# Mutating a minibinder against a putative cytoplasmic protein

The target was a putative cytoplasmic protein from Enterobacteriaceae, possibly a single domain of it. The binding site was mostly helical, mixing hydrophobic patches with acidic side chains.

Target sequence: MIADALKATEALKAAVPLLAGNAGEKEYSEALELMEYLLLNDPTSPLQDLLSLKISQYENTLPEVIAFREQMDTLPPGIAVLKTLMDQHQLNQSDFQQEIGSKSMVSRVLRGERQLTTEHIRKLSQRFGISPALFI

Starting binder, 65 residues with three helices: MVELTWQLMRQVAEALGEEERKIALEIIKKYRKYEYFPDPERIKVLVKDEVNRELKEAGIKFELQ

In silico complex, binder last:
């Protein structure tokens, strides 16, 4: 069992280089294609968990992911929720007159220059049907 | 290591037939970028709620756990 498992592991790393680490964009793209194939055609494959881990590890090294996390780390947690709602509902800063106020006020909230008040949170949670606790 | 969206994709892949699975995976793929938000437990609740709403709108009778 031990020798067979090690041999199989080396064969897998040769076939799917992202699993061996230190791979580039090509190997990442190939791993994504394999993951999509497995999700569609072999949804119980144990390879899915290993692939998802290595794909996520590669993505964590991407400059845009690092920059996004650095930006979000400077903001209150509720801003992340607000940005997510805006993206999901295709809303812009002028679409919150009833909940927050003017476009300029929303812009200041998103930049962290103003905090969401309890009243803002109540109205946002009512509009989107989510718990007010997600904003705090 | 939190792999929020891959775990959601696995749930739908194991539960749904081929046609619904393809639709559900495309829905969840739109939320992959939010996995990197700070406070993943908070974002997980929001993402699951939004995906479940889109699944229902697509006529898929399945709810993420």
């Amino acid at each position: 069992m031990i020798a067979d498992a090690l041999k199989a592991t080396e064969a897998l790393k040769a076939a799917v280089p992202l699993l061996a680490g230190n791979a580039g964009e090509k190997e990442y793209s190939e791993a994504l294609e394999l993951m999509e194939y497995l999700l569609l055609n072999d949804p119980t494959s144990p390879l899915q968990d290993l692939l998802s881990l290595k794909i996520s590890q590669y993505e964590n090294t991407l400059p845009e992911v690092i920059a996004f996390r650095e930006q979000m780390d400077t903001l209150p947690p509720g801003i992340a929720v607000l940005k997510t709602l805006m993206d999901q509902h295709q809303l812009n800063q002028s679409d919150f007159q009833q909940e927050i106020g003017s476009k300029s006020m929303v812009s200041r909230v998103l930049r962290g220059e103003r905090q969401l008040t309890t009243e803002h949170i109540r109205k946002l949670s009512q509009r989107f049907g989510i718990s007010p606790a997600l904003f705090i | 290591m939190v792999e929020l969206t891959w775990q959601l994709m696995r749930q739908v892949a194991e539960a749904l037939g081929e046609e619904e699975r393809k639709i559900a995976l495309e829905i969840i793929k739109k939320y992959r970028k939010y996995e990197y938000f700070p406070d993943p437990e908070r974002i997980k609740v929001l993402v699951k709620d939004e995906v479940n709403r889109e699944l229902k709108e697509a006529g898929i009778k399945f709810e993420l756990q």

All structures and binding effects here came from computation, not experiment. A script chose the binder mutations, and each mutant was compared with the incumbent, the best design so far. Mutations were carried forward only when a mutant beat it.

## The N-terminal loop

The first mutant was M1->F/E3->Y. Both original residues rested on target L53, and E3 also hydrogen-bonded to S52 and the L53 backbone. Computed binding went down. F1 found no steady partner and Y3 only grazed target S56, suggesting that the rings fitted this surface poorly.

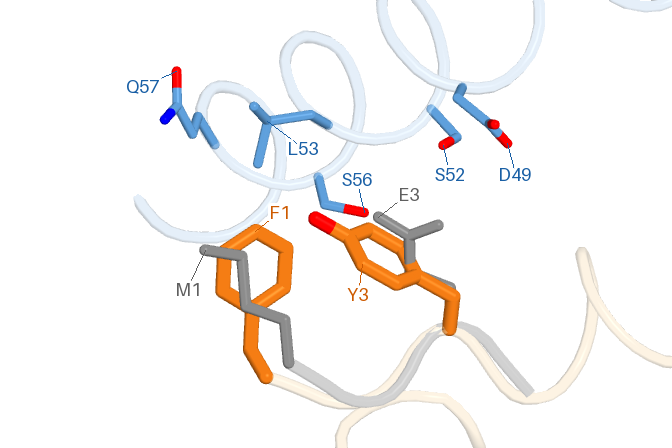
M1->F/E3->Y near target S52, L53 and S56, with old side chains gray, new ones orange and target residues blue. Throughout, dashed lines are the polar contacts of just the one model drawn; the discussion ignores those that don't recur across predictions.

E3->Y/R32->K replaced the same glutamate along with a helix 2 arginine that formed a salt bridge with target E59. The pair was computed to be unfavorable. K32 kept the bridge, while Y3 moved to target S56 and N60. The tyrosine, common to both mutants, was a suspect, but it was never tested alone.

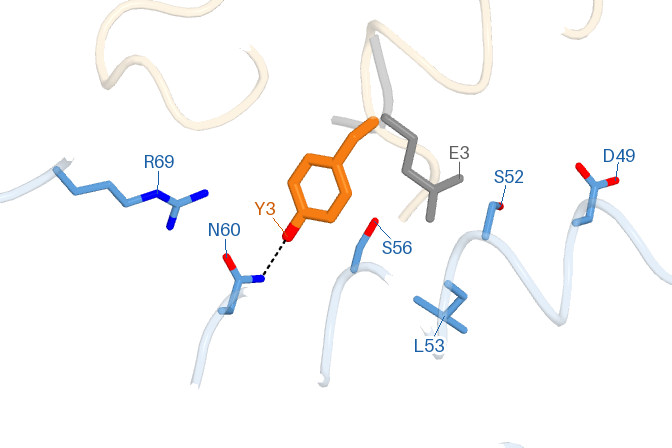
E3->Y beside target S52, L53, S56 and N60.

## Hydrophobic contacts and their polar borders

In M9->I/L46->H, the helix 1 methionine had touched target L39, and the helix 3 leucine had nestled against V81, T84 and I130. The modelled interface deteriorated sharply, and no reliable pose emerged. A polar ring may have suited the leucine's largely hydrophobic site badly, though I9 could also have been responsible.

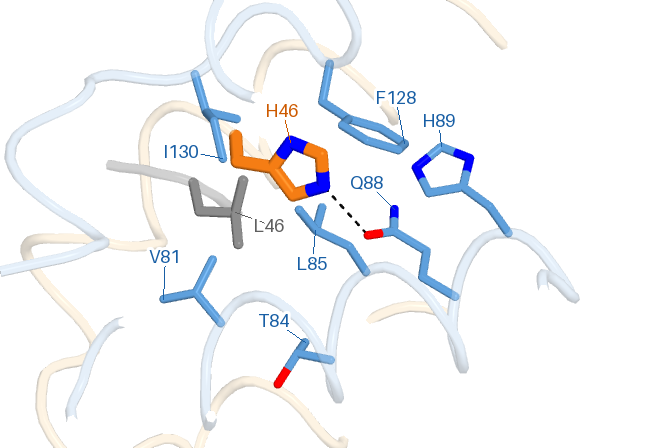
L46->H among target V81, T84 and I130.

Next came Y36->F/E50->Q. On helix 2, Y36 had hydrogen-bonded to target E59 and lain against E59, V65 and R69. On helix 3, E50 had contacted target Q88 and H89. Computed binding hardly moved. F36 lost the E59 hydrogen bond but kept the packing and a backbone bond to R69, and added F68. Q50 made only glancing contacts. The tyrosine hydroxyl appeared dispensable.

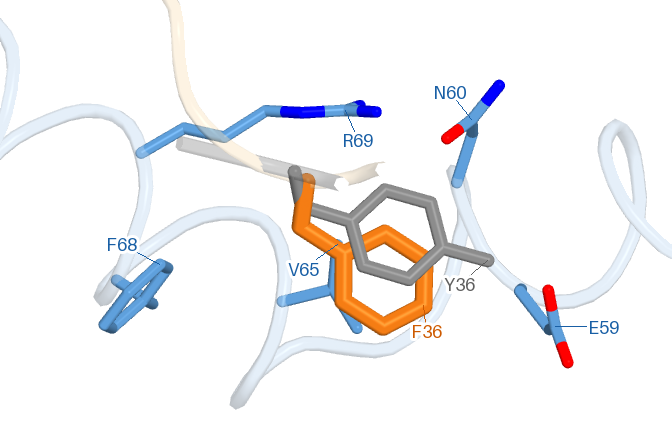
Y36->F beside target E59, V65, F68 and R69.

E3->G/F37->S removed the glutamate's side chain at target S52 and L53, plus a loop phenylalanine that covered F68, A80 and T84. The modelled interface deteriorated. G3 had no lasting contact and S37 merely brushed target F68. Serine was probably too small and polar for that patch, although the glycine may have contributed.

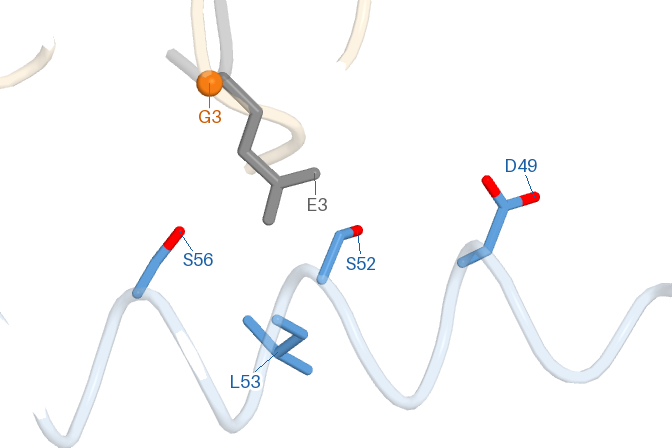
E3->G near target S52, L53 and S56.

M1->L/E50->N changed the binder's contacts with target L53 at one end and Q88 and H89 at the other. The result was computed to be neutral. L1 shifted to target Q48 and D49, and N50 hydrogen-bonded to Q88 and H89. Binder E3 also lost its bond to S52, so that bond seemed to matter little.

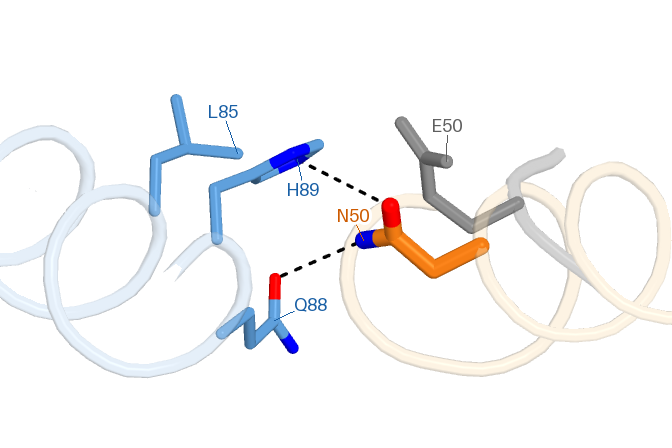
E50->N beside target Q88 and H89.

## Helix 3 and the target's C-terminus

V45->I/L46->Y enlarged two neighbors: V45 had touched target L134, and L46 had met V81, T84 and I130. Computed binding fell steeply, with no dependable pose. Both ring substitutions at binder position 46 had now accompanied a collapse, hinting at a site shaped for leucine, although each came with a second mutation.

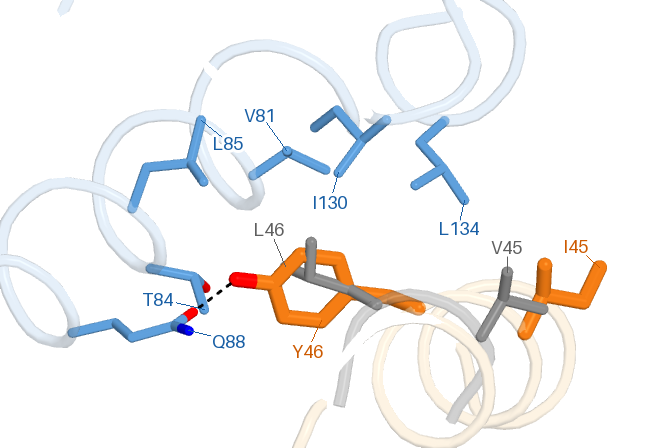
V45->I/L46->Y near target V81, T84, I130 and L134.

R32->H/R42->V replaced two arginines. R32 had paired with target E59, while R42 lay along P77, V81 and L134 and hydrogen-bonded to the backbone of A133, L134 and I136. The change was computed to be unfavorable. H32 made a hydrogen bond in place of the salt bridge, and V42 retained only L134. Valine cannot donate side-chain hydrogen bonds, a plausible part of the cost.

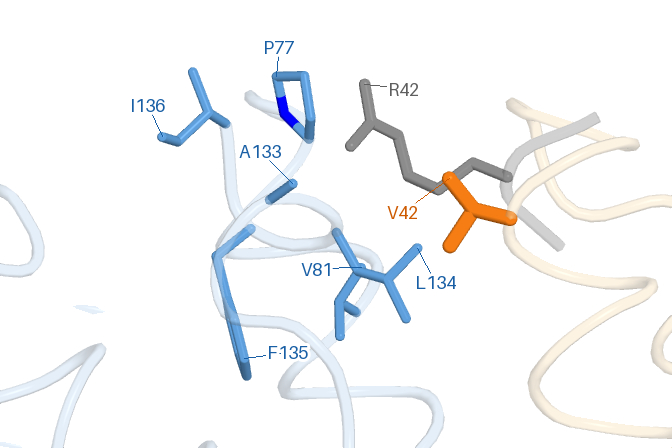
R42->V near target P77, V81, A133, L134 and I136.

## Around the target's L39 and L40

Before A13->Y/R21->L, the helix 1 alanine sat on target L39, and the helix 2 arginine lay against L40 and hydrogen-bonded to its backbone. Computed binding dropped. L21 kept the packing without the bond, Y13 reached target L40, N41 and P43, and binder W6 lost L32 and I55. The missing bond or a shift of helix 1 could have explained the decline.

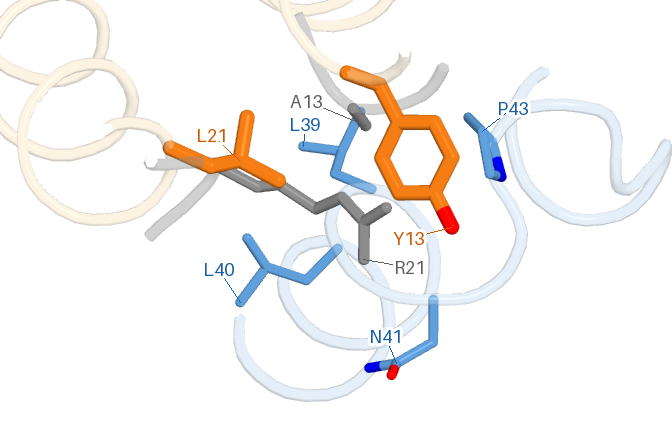
A13->Y/R21->L beside target L39, L40, N41 and P43.

## The end of helix 2 and the interface rim

E35->D/Y36->F paired a glutamate lacking steady target contact with the tyrosine at target E59, V65 and R69. The modelled interface improved, and this mutant became the incumbent. D35 gained a backbone hydrogen bond to R69, and F36 kept its own while resting on E59 and V65. Since Y36->F had appeared in a neutral mutant, aspartate was the likelier contributor, perhaps by adjusting the local backbone.

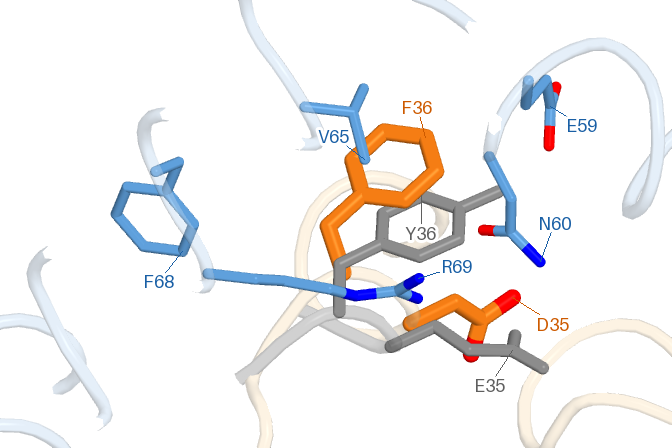
E35->D/Y36->F near target E59, V65 and R69.

E14->Q/Y31->Q altered residues on helices 1 and 2 that only skimmed target P43 and Q88, respectively. Computed binding went up, making this the new incumbent. Q14 rested on P43 and hydrogen-bonded to its backbone, while Q31 bonded to Q88. Glutamine can both donate and accept hydrogen bonds, which may have suited these edges, though the two effects were not separated.

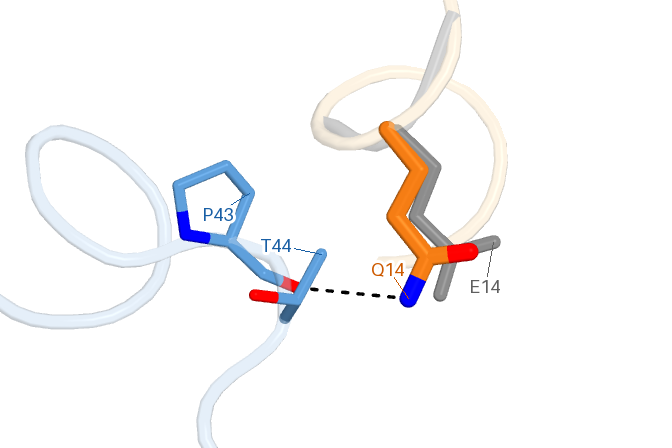
E14->Q beside target P43 and T44.

In A13->M/F36->L, the alanine had contacted target L39, and the phenylalanine E59, V65 and R69. The modelled interface was about as good as before. M13 stayed on L39, and L36 leaned on V65 and F68 while preserving the backbone bond to R69. Binder position 36 apparently did not require a ring.

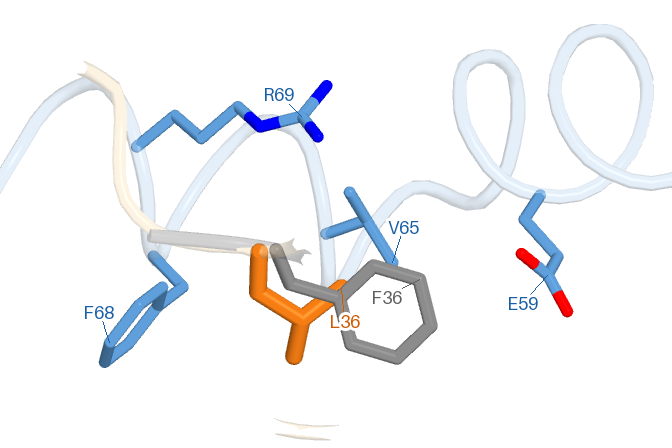
F36->L among target E59, V65, F68 and R69.

## Charged positions along the binder

R10->K/E18->I changed a helix 1 arginine that touched target Q48 and bridged to D49, plus a helix 2 glutamate with no steady partner. The pair was computed to be strongly unfavorable. No trustworthy pose remained, so contacts could not explain the loss.

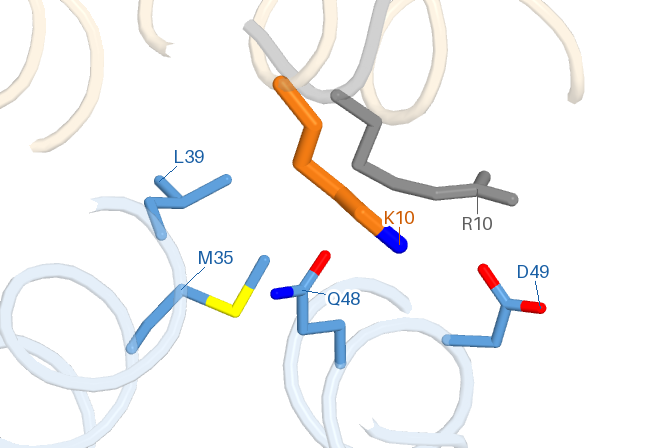
R10->K, laid onto the earlier design's pose, near target Q48 and D49.

R10->K/D39->N combined that same substitution opposite target Q48 and D49 with one at a loop aspartate lacking stable contact. Computed binding held level. K10 maintained the D49 salt bridge, and N39 stayed unengaged. Lysine could evidently serve here, so it was unlikely to explain the previous collapse alone.

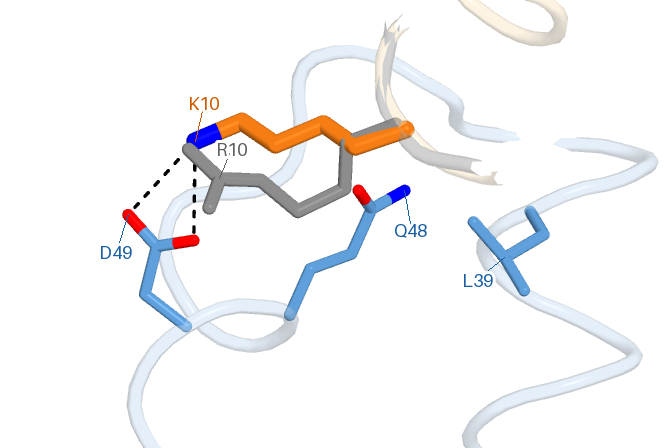
R10->K beside target L39, Q48 and D49.

For E3->Q/D35->H, the incumbent's E3 rested on target S56, and D35 made its backbone bond to R69. The modelled interface deteriorated badly. Q3 still touched S56, but H35 lost the bond and scarcely reached E59 or R69. That pointed toward position 35, where aspartate's small size or negative charge may have helped near the target arginine.

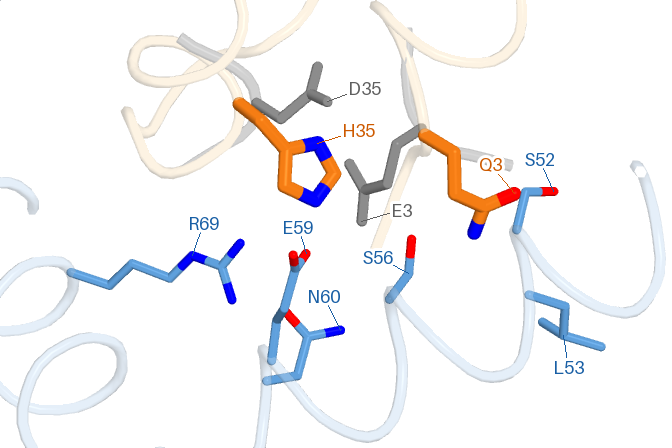
E3->Q/D35->H near target S56, E59 and R69.

E3->I/R10->Q again changed the residues facing target S56 and the Q48 and D49 pair. Computed binding was essentially unchanged. I3 made no steady contact, while Q10 hydrogen-bonded to Q48 and D49. A neutral donor seemed able to stand in for the salt bridge.

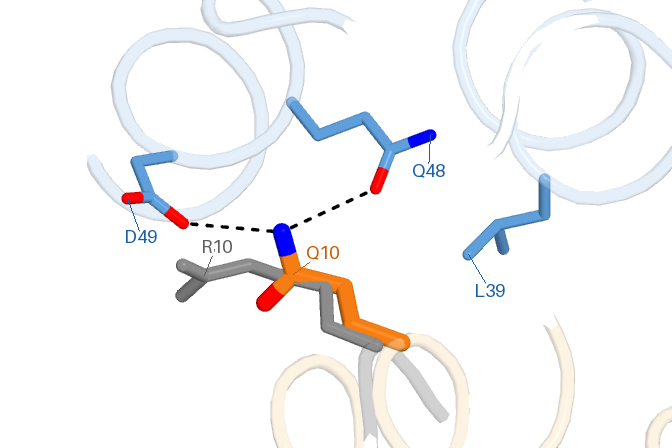
R10->Q beside target Q48 and D49.

## Along helix 2

E18->I/E26->K replaced two glutamates, neither in regular contact with the target. The combination was computed to be neutral. I18 brushed target L40 and N41, and K26 remained unengaged. R10->K and E18->I had thus each been tolerated with other partners, leaving their joint collapse unexplained.

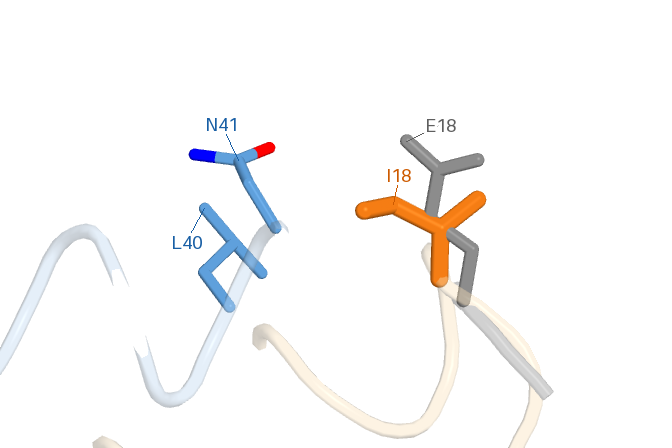
E18->I near target L40 and N41.

R21->H/K29->N shortened the arginine bonded to the backbone of target L40 and the lysine paired with E36. Computed binding went down. H21 still touched L40 but bonded to the L39 backbone, N29 lost the salt bridge, and binder Q14 let go of P43. The shorter side chains probably lacked the reach or charge to hold this edge.

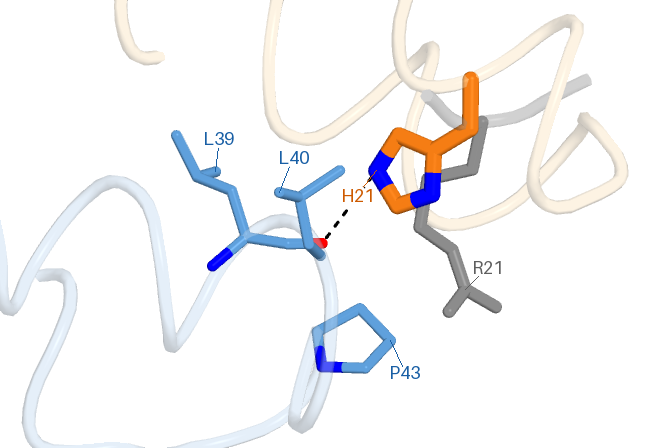
R21->H beside target L39, L40 and P43.

## The resulting design

The best design carried E14->Q/Y31->Q/E35->D/Y36->F. Its computed binding was far better than the starting binder's, and its interface was predicted with confidence.

Final sequence: MVELTWQLMRQVAQALGEEERKIALEIIKKQRKYDFFPDPERIKVLVKDEVNRELKEAGIKFELQ

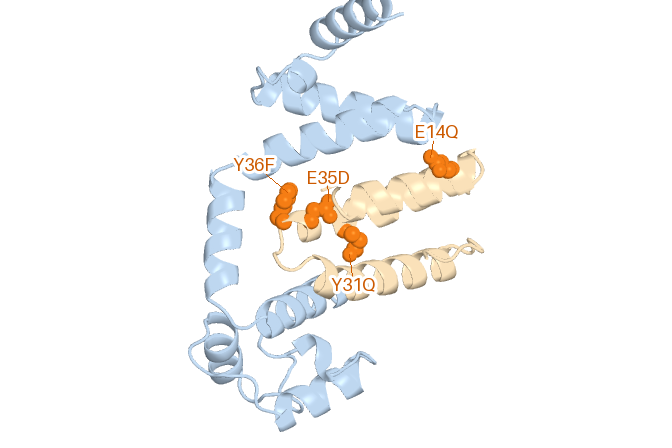
The final complex, with the target pale blue, the binder pale orange and side chains that differ from the start as orange spheres.

## What this target wants from a binder

The predictions favored hydrophobic coverage of two regions. In one, binder W6, M9 and L25 gathered around target L39, although W6 and L25 were never mutated. In the other, binder F37 covered target F68 and A80, and L46 fitted against V81, T84 and I130. Binder position 36 accepted phenylalanine, tyrosine or leucine beside target V65.

Around these patches, the predictions favored long, basic binder side chains: R21 at the target's L40 backbone, R42 at its C-terminal backbone, K29 at E36 and R32 at E59. They also favored binder Q14 and Q31 facing target P43 and Q88, and D35 beside R69. Binder position 10 accepted arginine, lysine or glutamine as a donor to target D49, and position 50 tolerated either amide.

Mutants with rings at binder positions 3, 35 or 46, serine at 37, shortened basic residues at 21, 29 or 42, or histidine at 32 were predicted to bind less well. Because every mutant carried two mutations, these preferences remained inferences from pairs.